# Reshaping a minibinder against a Nocardioides protein

Our starting design is a 66-residue minibinder that rests two helices and a strand against its target, a Nocardioides protein of the polyketide cyclase/dehydrase and lipid transport family. Nothing here has been made or tested; structures and outcomes alike are computed.

Target: MRTDVAVTQERLIPTRPAAVWSVVADPAMQERLDGRVRLESSSGADGEVGSGYVLAIRVAPLVKMRLTYDVVEADPESRLVAHVTRKGVRYGEQHAELTSGPDGTLLRWTVVVSVGPVTARIAEQSVAQQLTPWLDAVAREAQAVGPA

Starting design: MDEDERYRVRLDDGTEYEFRGAEFLRILFLYALFVANVSDDSDDDDDKRLRAVFAAAFDEFERRNQ

The predicted pose of the binder on its target:
Amino acid sequence: MRTDVAVTQERLIPTRPAAVWSVVADPAMQERLDGRVRLESSSGADGEVGSGYVLAIRVAPLVKMRLTYDVVEADPESRLVAHVTRKGVRYGEQHAELTSGPDGTLLRWTVVVSVGPVTARIAEQSVAQQLTPWLDAVAREAQAVGPA
Amino acid sequence: MDEDERYRVRLDDGTEYEFRGAEFLRILFLYALFVANVSDDSDDDDDKRLRAVFAAAFDEFERRNQ
């Protein structure tokens, strides 16, 4: 039986919301954020509701896992929600929430994963540990877009 | 998880992979998603390949945490 586990982390990025949005809403950016990820396809207008994309994640040499992302909520420079599926089965969601402030943009990133009770602790711990370097990469790329 | 730590993962067919800590952590995450959502008796070739790697990785994880 599956349950949802949600992990949220925040990062203050010293740049404008538009720069952060340009990273989190662009499927092609995923390859720059993580060398094990390749964008296989995309459809619709990037960062808009109804758009989607497929990421191939390298698990081992010659072994890939493909995840499909469908954007279901999009408020530019503020909020992005994608549902994650594989072969028609829901695996989870990801949420990006951006809040503008005097010191930059606070990015709140939530990963929701559909897991079983046996592996829920592993999933939670693994996601939490992966989010730090993920958010480091987002921050680095967003700041590379240009200063405000 | 130490990024310099190395994880050797051996499949039943003798194939062996070596993962760095960050890679291994990712595999455990994908394993958790996969095992919850993919039937054990799936005929899909992709599922079989993934299951082989994931099962071996989880065995290594358990071995290190005993």

The binder's first helix lays Phe29 and Leu33 against target Val113, while its second gathers Leu50, Val53 and Phe54 around target Val59. Binder Asp44 and Asp47 form salt bridges with target Lys87. Each step makes replacements in the incumbent, the best binder so far.

## Step 1

Imagine isoleucine in place of Ala32, phenylalanine in place of Leu50 and tyrosine in place of Phe61: how would affinity compare? It is predicted to be far lower.

The original residues touch target Thr119, the Val59/Val63/Met65 patch and Ile122, respectively. Larger side chains may crowd these sites, but no reliable pose emerges to confirm it.

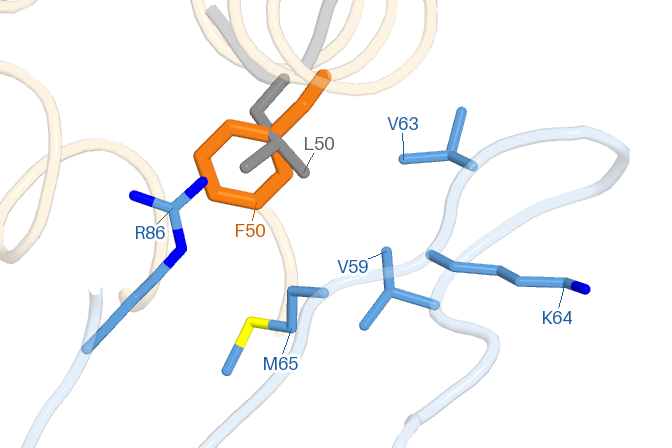
Phenylalanine in place of Leu50, with target Val59, Val63 and Met65 (old side chain gray, new orange, target blue). These views use one predicted model apiece and draw its polar contacts as dashes; the text counts only contacts that most of the models share.

## Step 2

How do valine in place of Leu30, aspartate in place of Ala32 and threonine in place of Val53 alter the interaction? The modelled interaction is greatly diminished.

The binder's placement becomes uncertain. Aspartate may bury a charge against target Thr119, while the other replacements may weaken hydrophobic packing around target Ile57 and Val59.

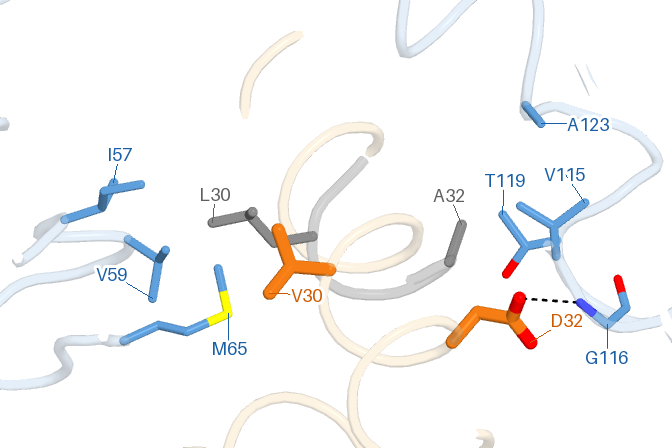
Aspartate in place of Ala32 and valine in place of Leu30, with target Thr119 and Ile57.

## Step 3

Would you anticipate weaker binding with phenylalanine in place of Arg26, arginine in place of Leu30 and tryptophan in place of Val53? Yes, far weaker binding is predicted.

Arg26's salt bridge to target Asp34 is forfeited, and a charge arrives where Leu30 meets target Ile57 and Met65. Without a dependable pose, these remain only suspects.

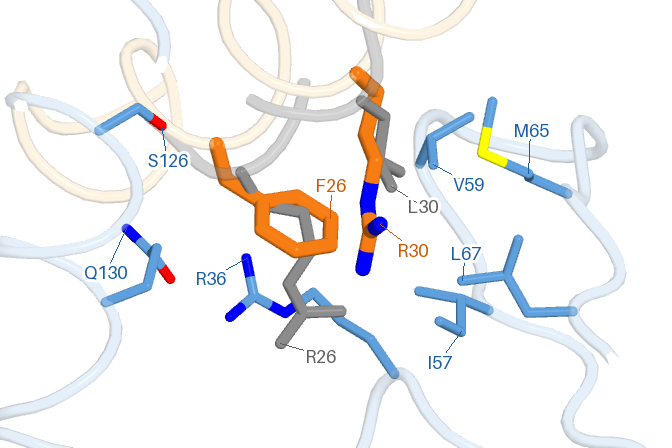
Phenylalanine in place of Arg26 and arginine in place of Leu30, with target Arg36, Ile57 and Met65.

## Step 4

Is binding lost with serine in place of Asp44, glutamate in place of Leu50 and tyrosine in place of Phe61? Yes, predicted binding declines steeply.

No convincing complex forms. Glutamate probably suits the target's greasy Val59/Val63/Met65 patch poorly, and serine cannot keep the salt bridge to target Lys87.

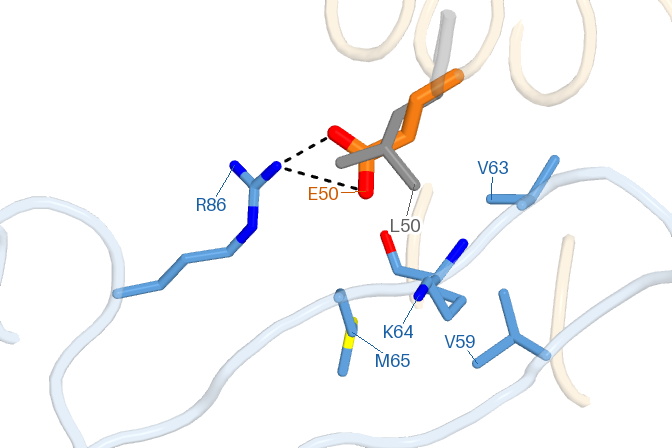
Glutamate in place of Leu50, with target Val59, Val63 and Met65.

## Step 5

Is there any benefit from serine in place of Ala22, glutamate in place of Asp46 and glutamate in place of Arg49? Yes, a predicted benefit, and this becomes the incumbent.

Asp46 only grazes target Arg66, Arg86 and Lys87; Glu46 forms salt bridges with them, plausibly through its extra reach. Positions 22 and 49 hardly engage the target before or after, though they may contribute.

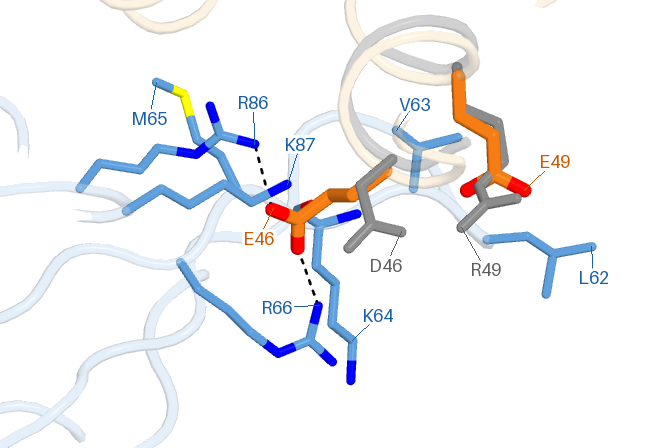
Glutamates in place of Asp46 and Arg49, with target Val63, Arg66, Arg86 and Lys87.

## Step 6

What do tyrosine in place of Phe19, phenylalanine in place of Arg26 and tryptophan in place of Phe58 do to binding? They strengthen predicted binding, and all carry forward.

Tyr19 exchanges packing against target Ala60 for a hydrogen bond to target Val59's backbone. Phe26 trades arginine's polar bonds for packing against target Arg36, Ile57 and Gln130. Trp58 covers target Val118, Thr119 and Ile122, a surface Phe58 scarcely reaches. Together these gains seem to outweigh losses that include Glu46's bridge to target Lys87.

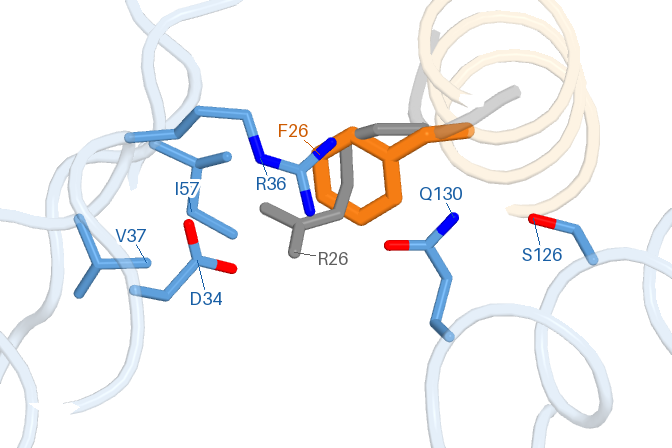
Phenylalanine in place of Arg26, with target Asp34, Arg36, Ile57 and Gln130.

## Step 7

Picture methionine in place of Leu25, alanine in place of Phe26 and arginine in place of Ile27: where would affinity stand? Far below the incumbent's, by prediction.

The new contacts cannot be trusted, but alanine presumably loses the ring's packing, and arginine brings charge where Ile27 meets target Val59.

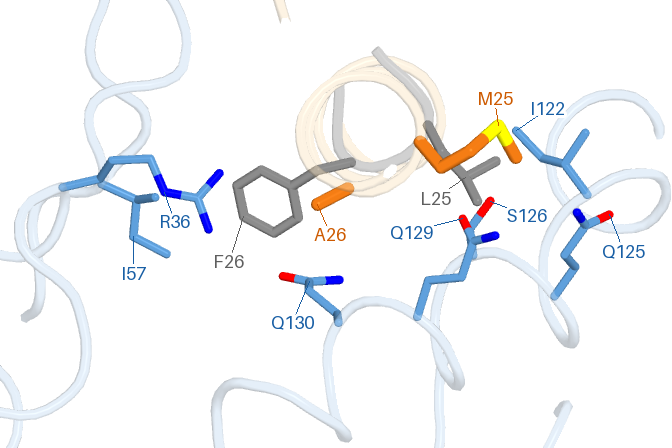
Methionine in place of Leu25 and alanine in place of Phe26, with target Ile57, Ser126 and Gln130.

## Step 8

How does the interaction respond to tryptophan in place of Ile27, tyrosine in place of Phe29 and asparagine in place of Leu50? It is sharply diminished in the calculation.

The pose is unresolved. Bulkier residues may crowd target Val59 and Val113, while polar asparagine may fail to replace leucine's packing against target Val63 and Met65.

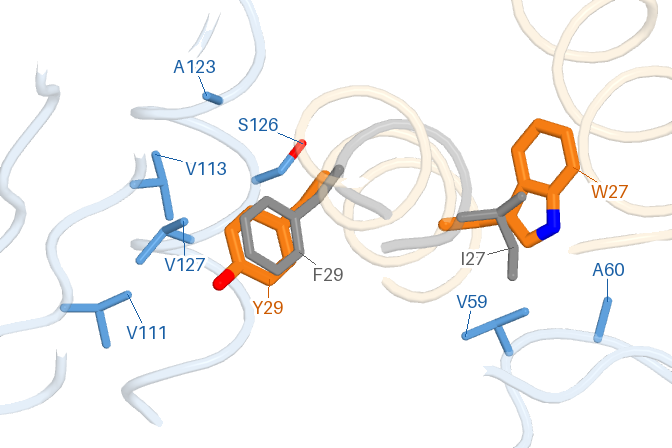
Tyrosine in place of Phe29 and tryptophan in place of Ile27, with target Val59, Val113 and Val127.

## Step 9

Should we expect poorer binding with asparagine in place of Glu3, lysine in place of Asp44 and glutamine in place of Glu46? Yes, weaker binding is expected.

Position 3 has little contact to lose, but positions 44 and 46 surrender their salt bridges to target Lys87, Arg66 and Arg86. This suggests that the basic patch prefers acidic partners.

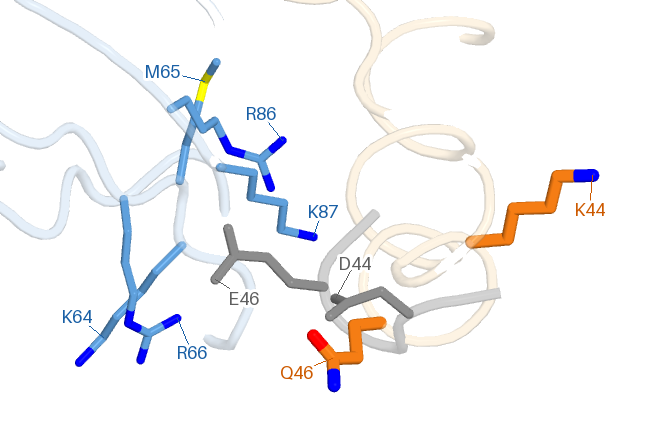
Glutamine in place of Glu46 and lysine in place of Asp44, with target Arg66, Arg86 and Lys87.

## Step 10

Does binding suffer with alanine in place of Glu3, glutamine in place of Leu30 and lysine in place of Asn37? Yes, computed binding declines.

Gln30 keeps contact with target Met65 but loses Ile57. Where Asn37 hydrogen-bonds to target Arg2, Lys37 brings a like charge close, probably causing repulsion.

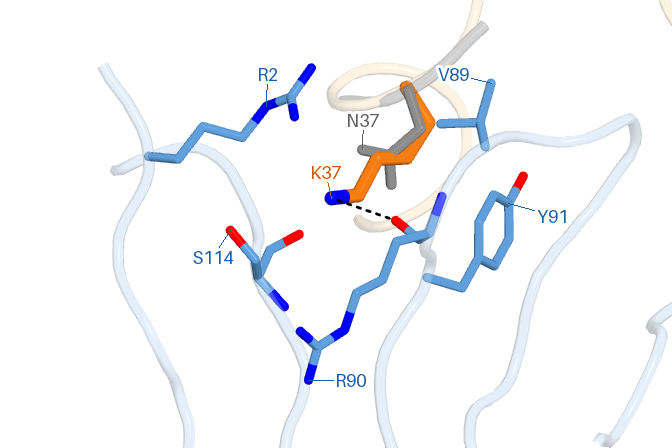
Lysine in place of Asn37, with target Arg2 and Tyr91.

## Step 11

Is anything gained from glutamine in place of Ala36, glutamine in place of Asp47 and methionine in place of Trp58? No, the set is a large predicted liability.

Gln36 gains a hydrogen bond to target Arg2, but binder Asn37 loses its own. Gln47 still touches target Arg86 and Lys87 without salt bridges, and Met58 merely brushes target Ile122. Lost charge pairing and coverage probably both count.

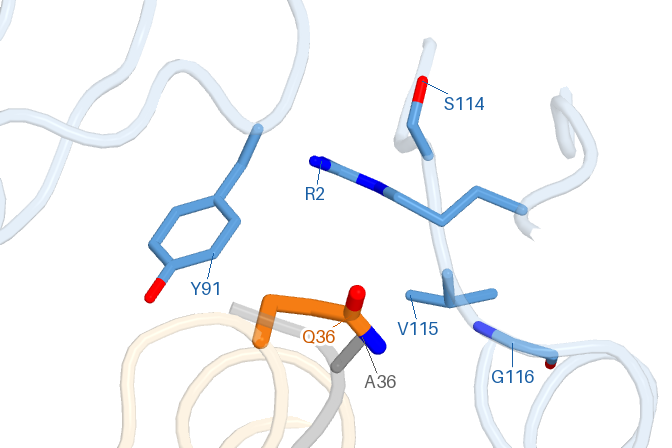
Glutamine in place of Ala36, with target Arg2 and Tyr91.

## Step 12

What happens with methionine in place of Ile27, aspartate in place of Asn37 and isoleucine in place of Glu49? Predicted binding weakens greatly.

An acid near target Arg2 sounds attractive, yet Asp37 forms no salt bridge, leaving target Val89 and Tyr91 for Gly116 and Thr119. Met27 nearly loses target Val59, while Ile49 retains target Val63. The binder appears to shift into a poorer fit.

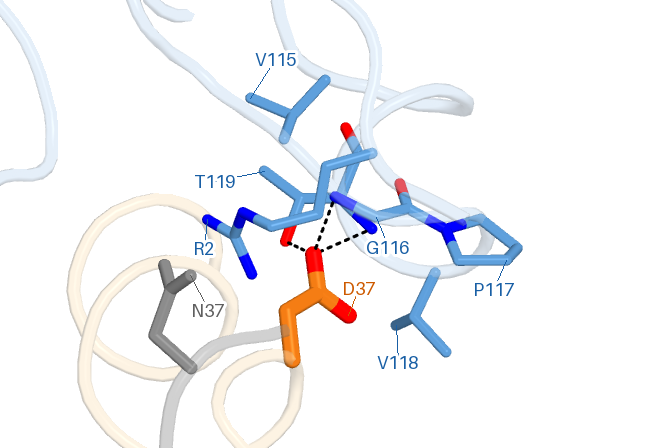
Aspartate in place of Asn37, the old binder overlaid on the new pose, with target Arg2, Gly116 and Thr119.

## Step 13

Suppose we put asparagine in place of Asp4, valine in place of Glu18 and histidine in place of Asn37: how would affinity compare? Predicted affinity is higher, giving a new incumbent.

His37 keeps the hydrogen bond to target Arg2 and, though losing one to target Ser114's backbone, adds packing against both. Its ring may explain the gain, since positions 4 and 18 make no lasting contact, but its effect is not isolated.

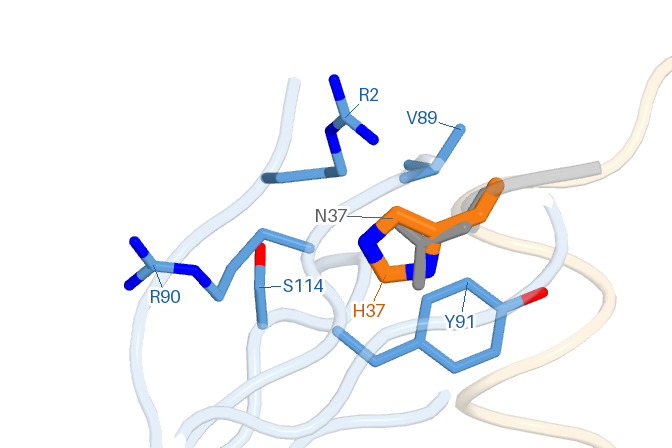
Histidine in place of Asn37, with target Arg2, Tyr91 and Ser114.

## Step 14

How do lysine in place of Arg20, valine in place of Ile27 and leucine in place of Phe54 affect the interaction? Its predicted strength is essentially unaltered, so the incumbent stays.

Position 20 remains out of contact, Val27 nearly loses target Val59, and Leu54 loses target Met65. Glu46's renewed bridge to target Lys87 may compensate.

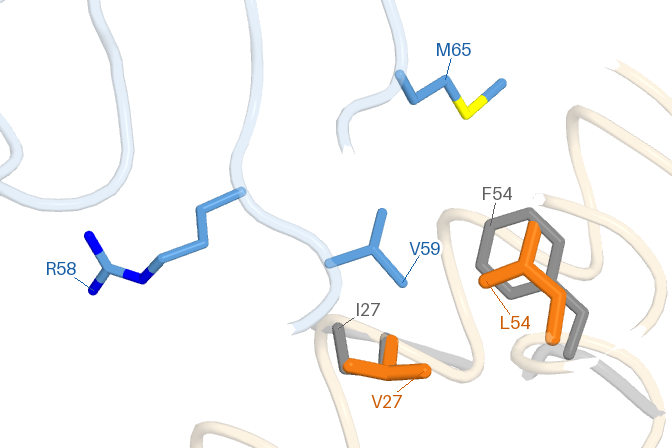
Leucine in place of Phe54 and valine in place of Ile27, with target Val59 and Met65.

## Step 15

Would you anticipate a weaker hold with phenylalanine in place of Tyr17, asparagine in place of His37 and aspartate in place of Glu46? Yes, weaker binding is predicted.

Phe17 preserves contact with target Ala60 and Pro61. Asn37 gives up packing against target Arg2, and Asp46 loses the bridges to target Arg66 and Arg86. These reversals support our earlier readings without separating them.

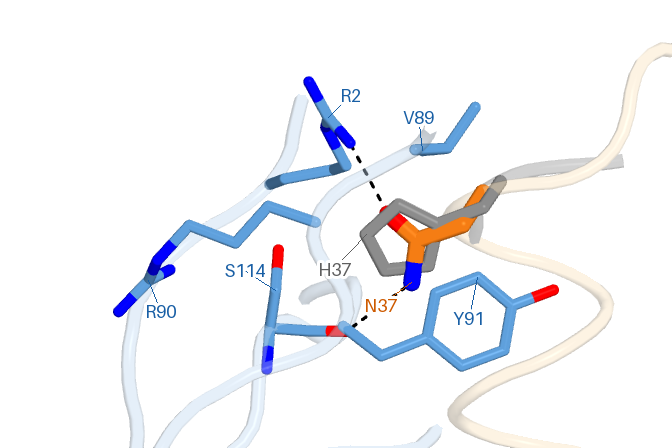
Asparagine in place of His37, with target Arg2, Tyr91 and Ser114.

## Step 16

Is binding lost with asparagine in place of Phe26, isoleucine in place of Phe29 and valine in place of Ala36? No, predicted binding is roughly preserved, and the incumbent remains.

Asn26 retains only target Arg36, and Ile29 exchanges target Val113 and Ala123 for Gln130. Val36 adds target Gly116, so gains and losses may cancel.

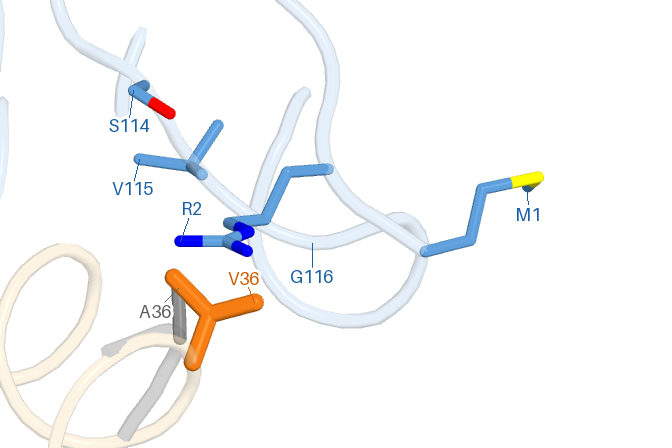
Valine in place of Ala36, with target Arg2, Val115 and Gly116.

## Step 17

Does any benefit come from alanine in place of Tyr31, phenylalanine in place of Leu33 and glutamate in place of Phe54? None; together they are a severe predicted liability.

With no credible pose, we can only infer that alanine abandons target Thr119, phenylalanine crowds target Tyr91 and Val113, or glutamate buries charge against target Val59 and Met65.

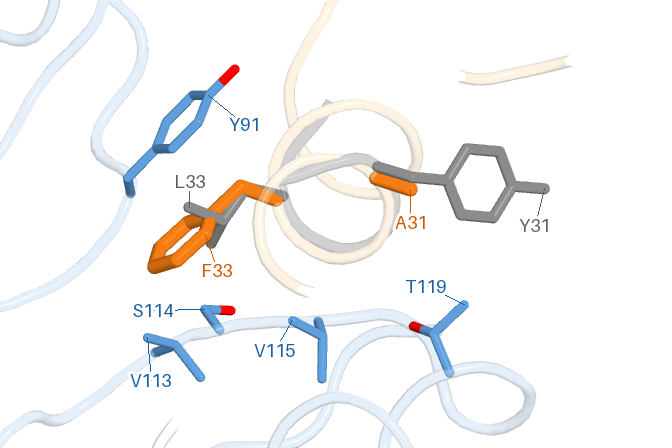
Phenylalanine in place of Leu33 and alanine in place of Tyr31, with target Tyr91, Val113 and Thr119.

## What this target wants

The best design combines the replacements of steps 5, 6 and 13, and is predicted to bind far better than the start.

Final design: MDENERYRVRLDDGTEYVYRGSEFLFILFLYALFVAHVSDDSDDDEDKELRAVFAAAWDEFERRNQ

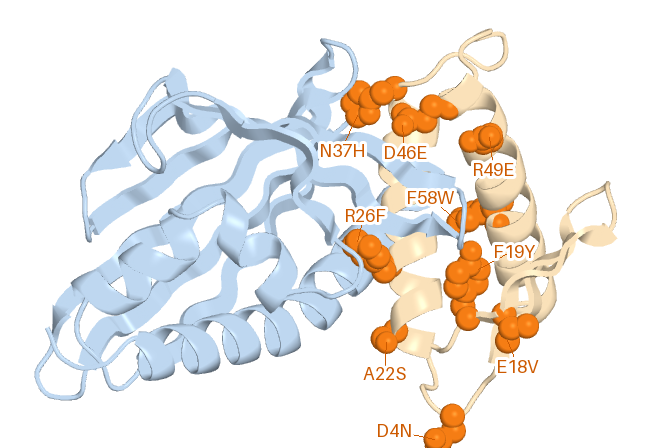
The final complex, with the target pale blue, the binder pale orange and side chains differing from the start as orange spheres.

The predictions favor a hydrophobic center: binder Leu30, Leu50, Val53 and Phe54 around target Val59 and Met65, with binder Phe29 and Leu33 against target Val113. Around it, they favor tryptophan at 58 for coverage, tyrosine at 19 for a hydrogen bond, and histidine at 37 beside target Arg2. Acids at 44, 46 and 47 suit the target's basic patch, with the longer glutamate preferred at 46. Positions 26, 27, 29 and 54 accept smaller residues in some combinations.

Because replacements always come in groups, the warnings are inferences. The predictions argue against charged or polar residues at 30 and 50, charge at 27, 37 or 54, bulk or charge at 32, and removing the acids that face target Arg66, Arg86 and Lys87.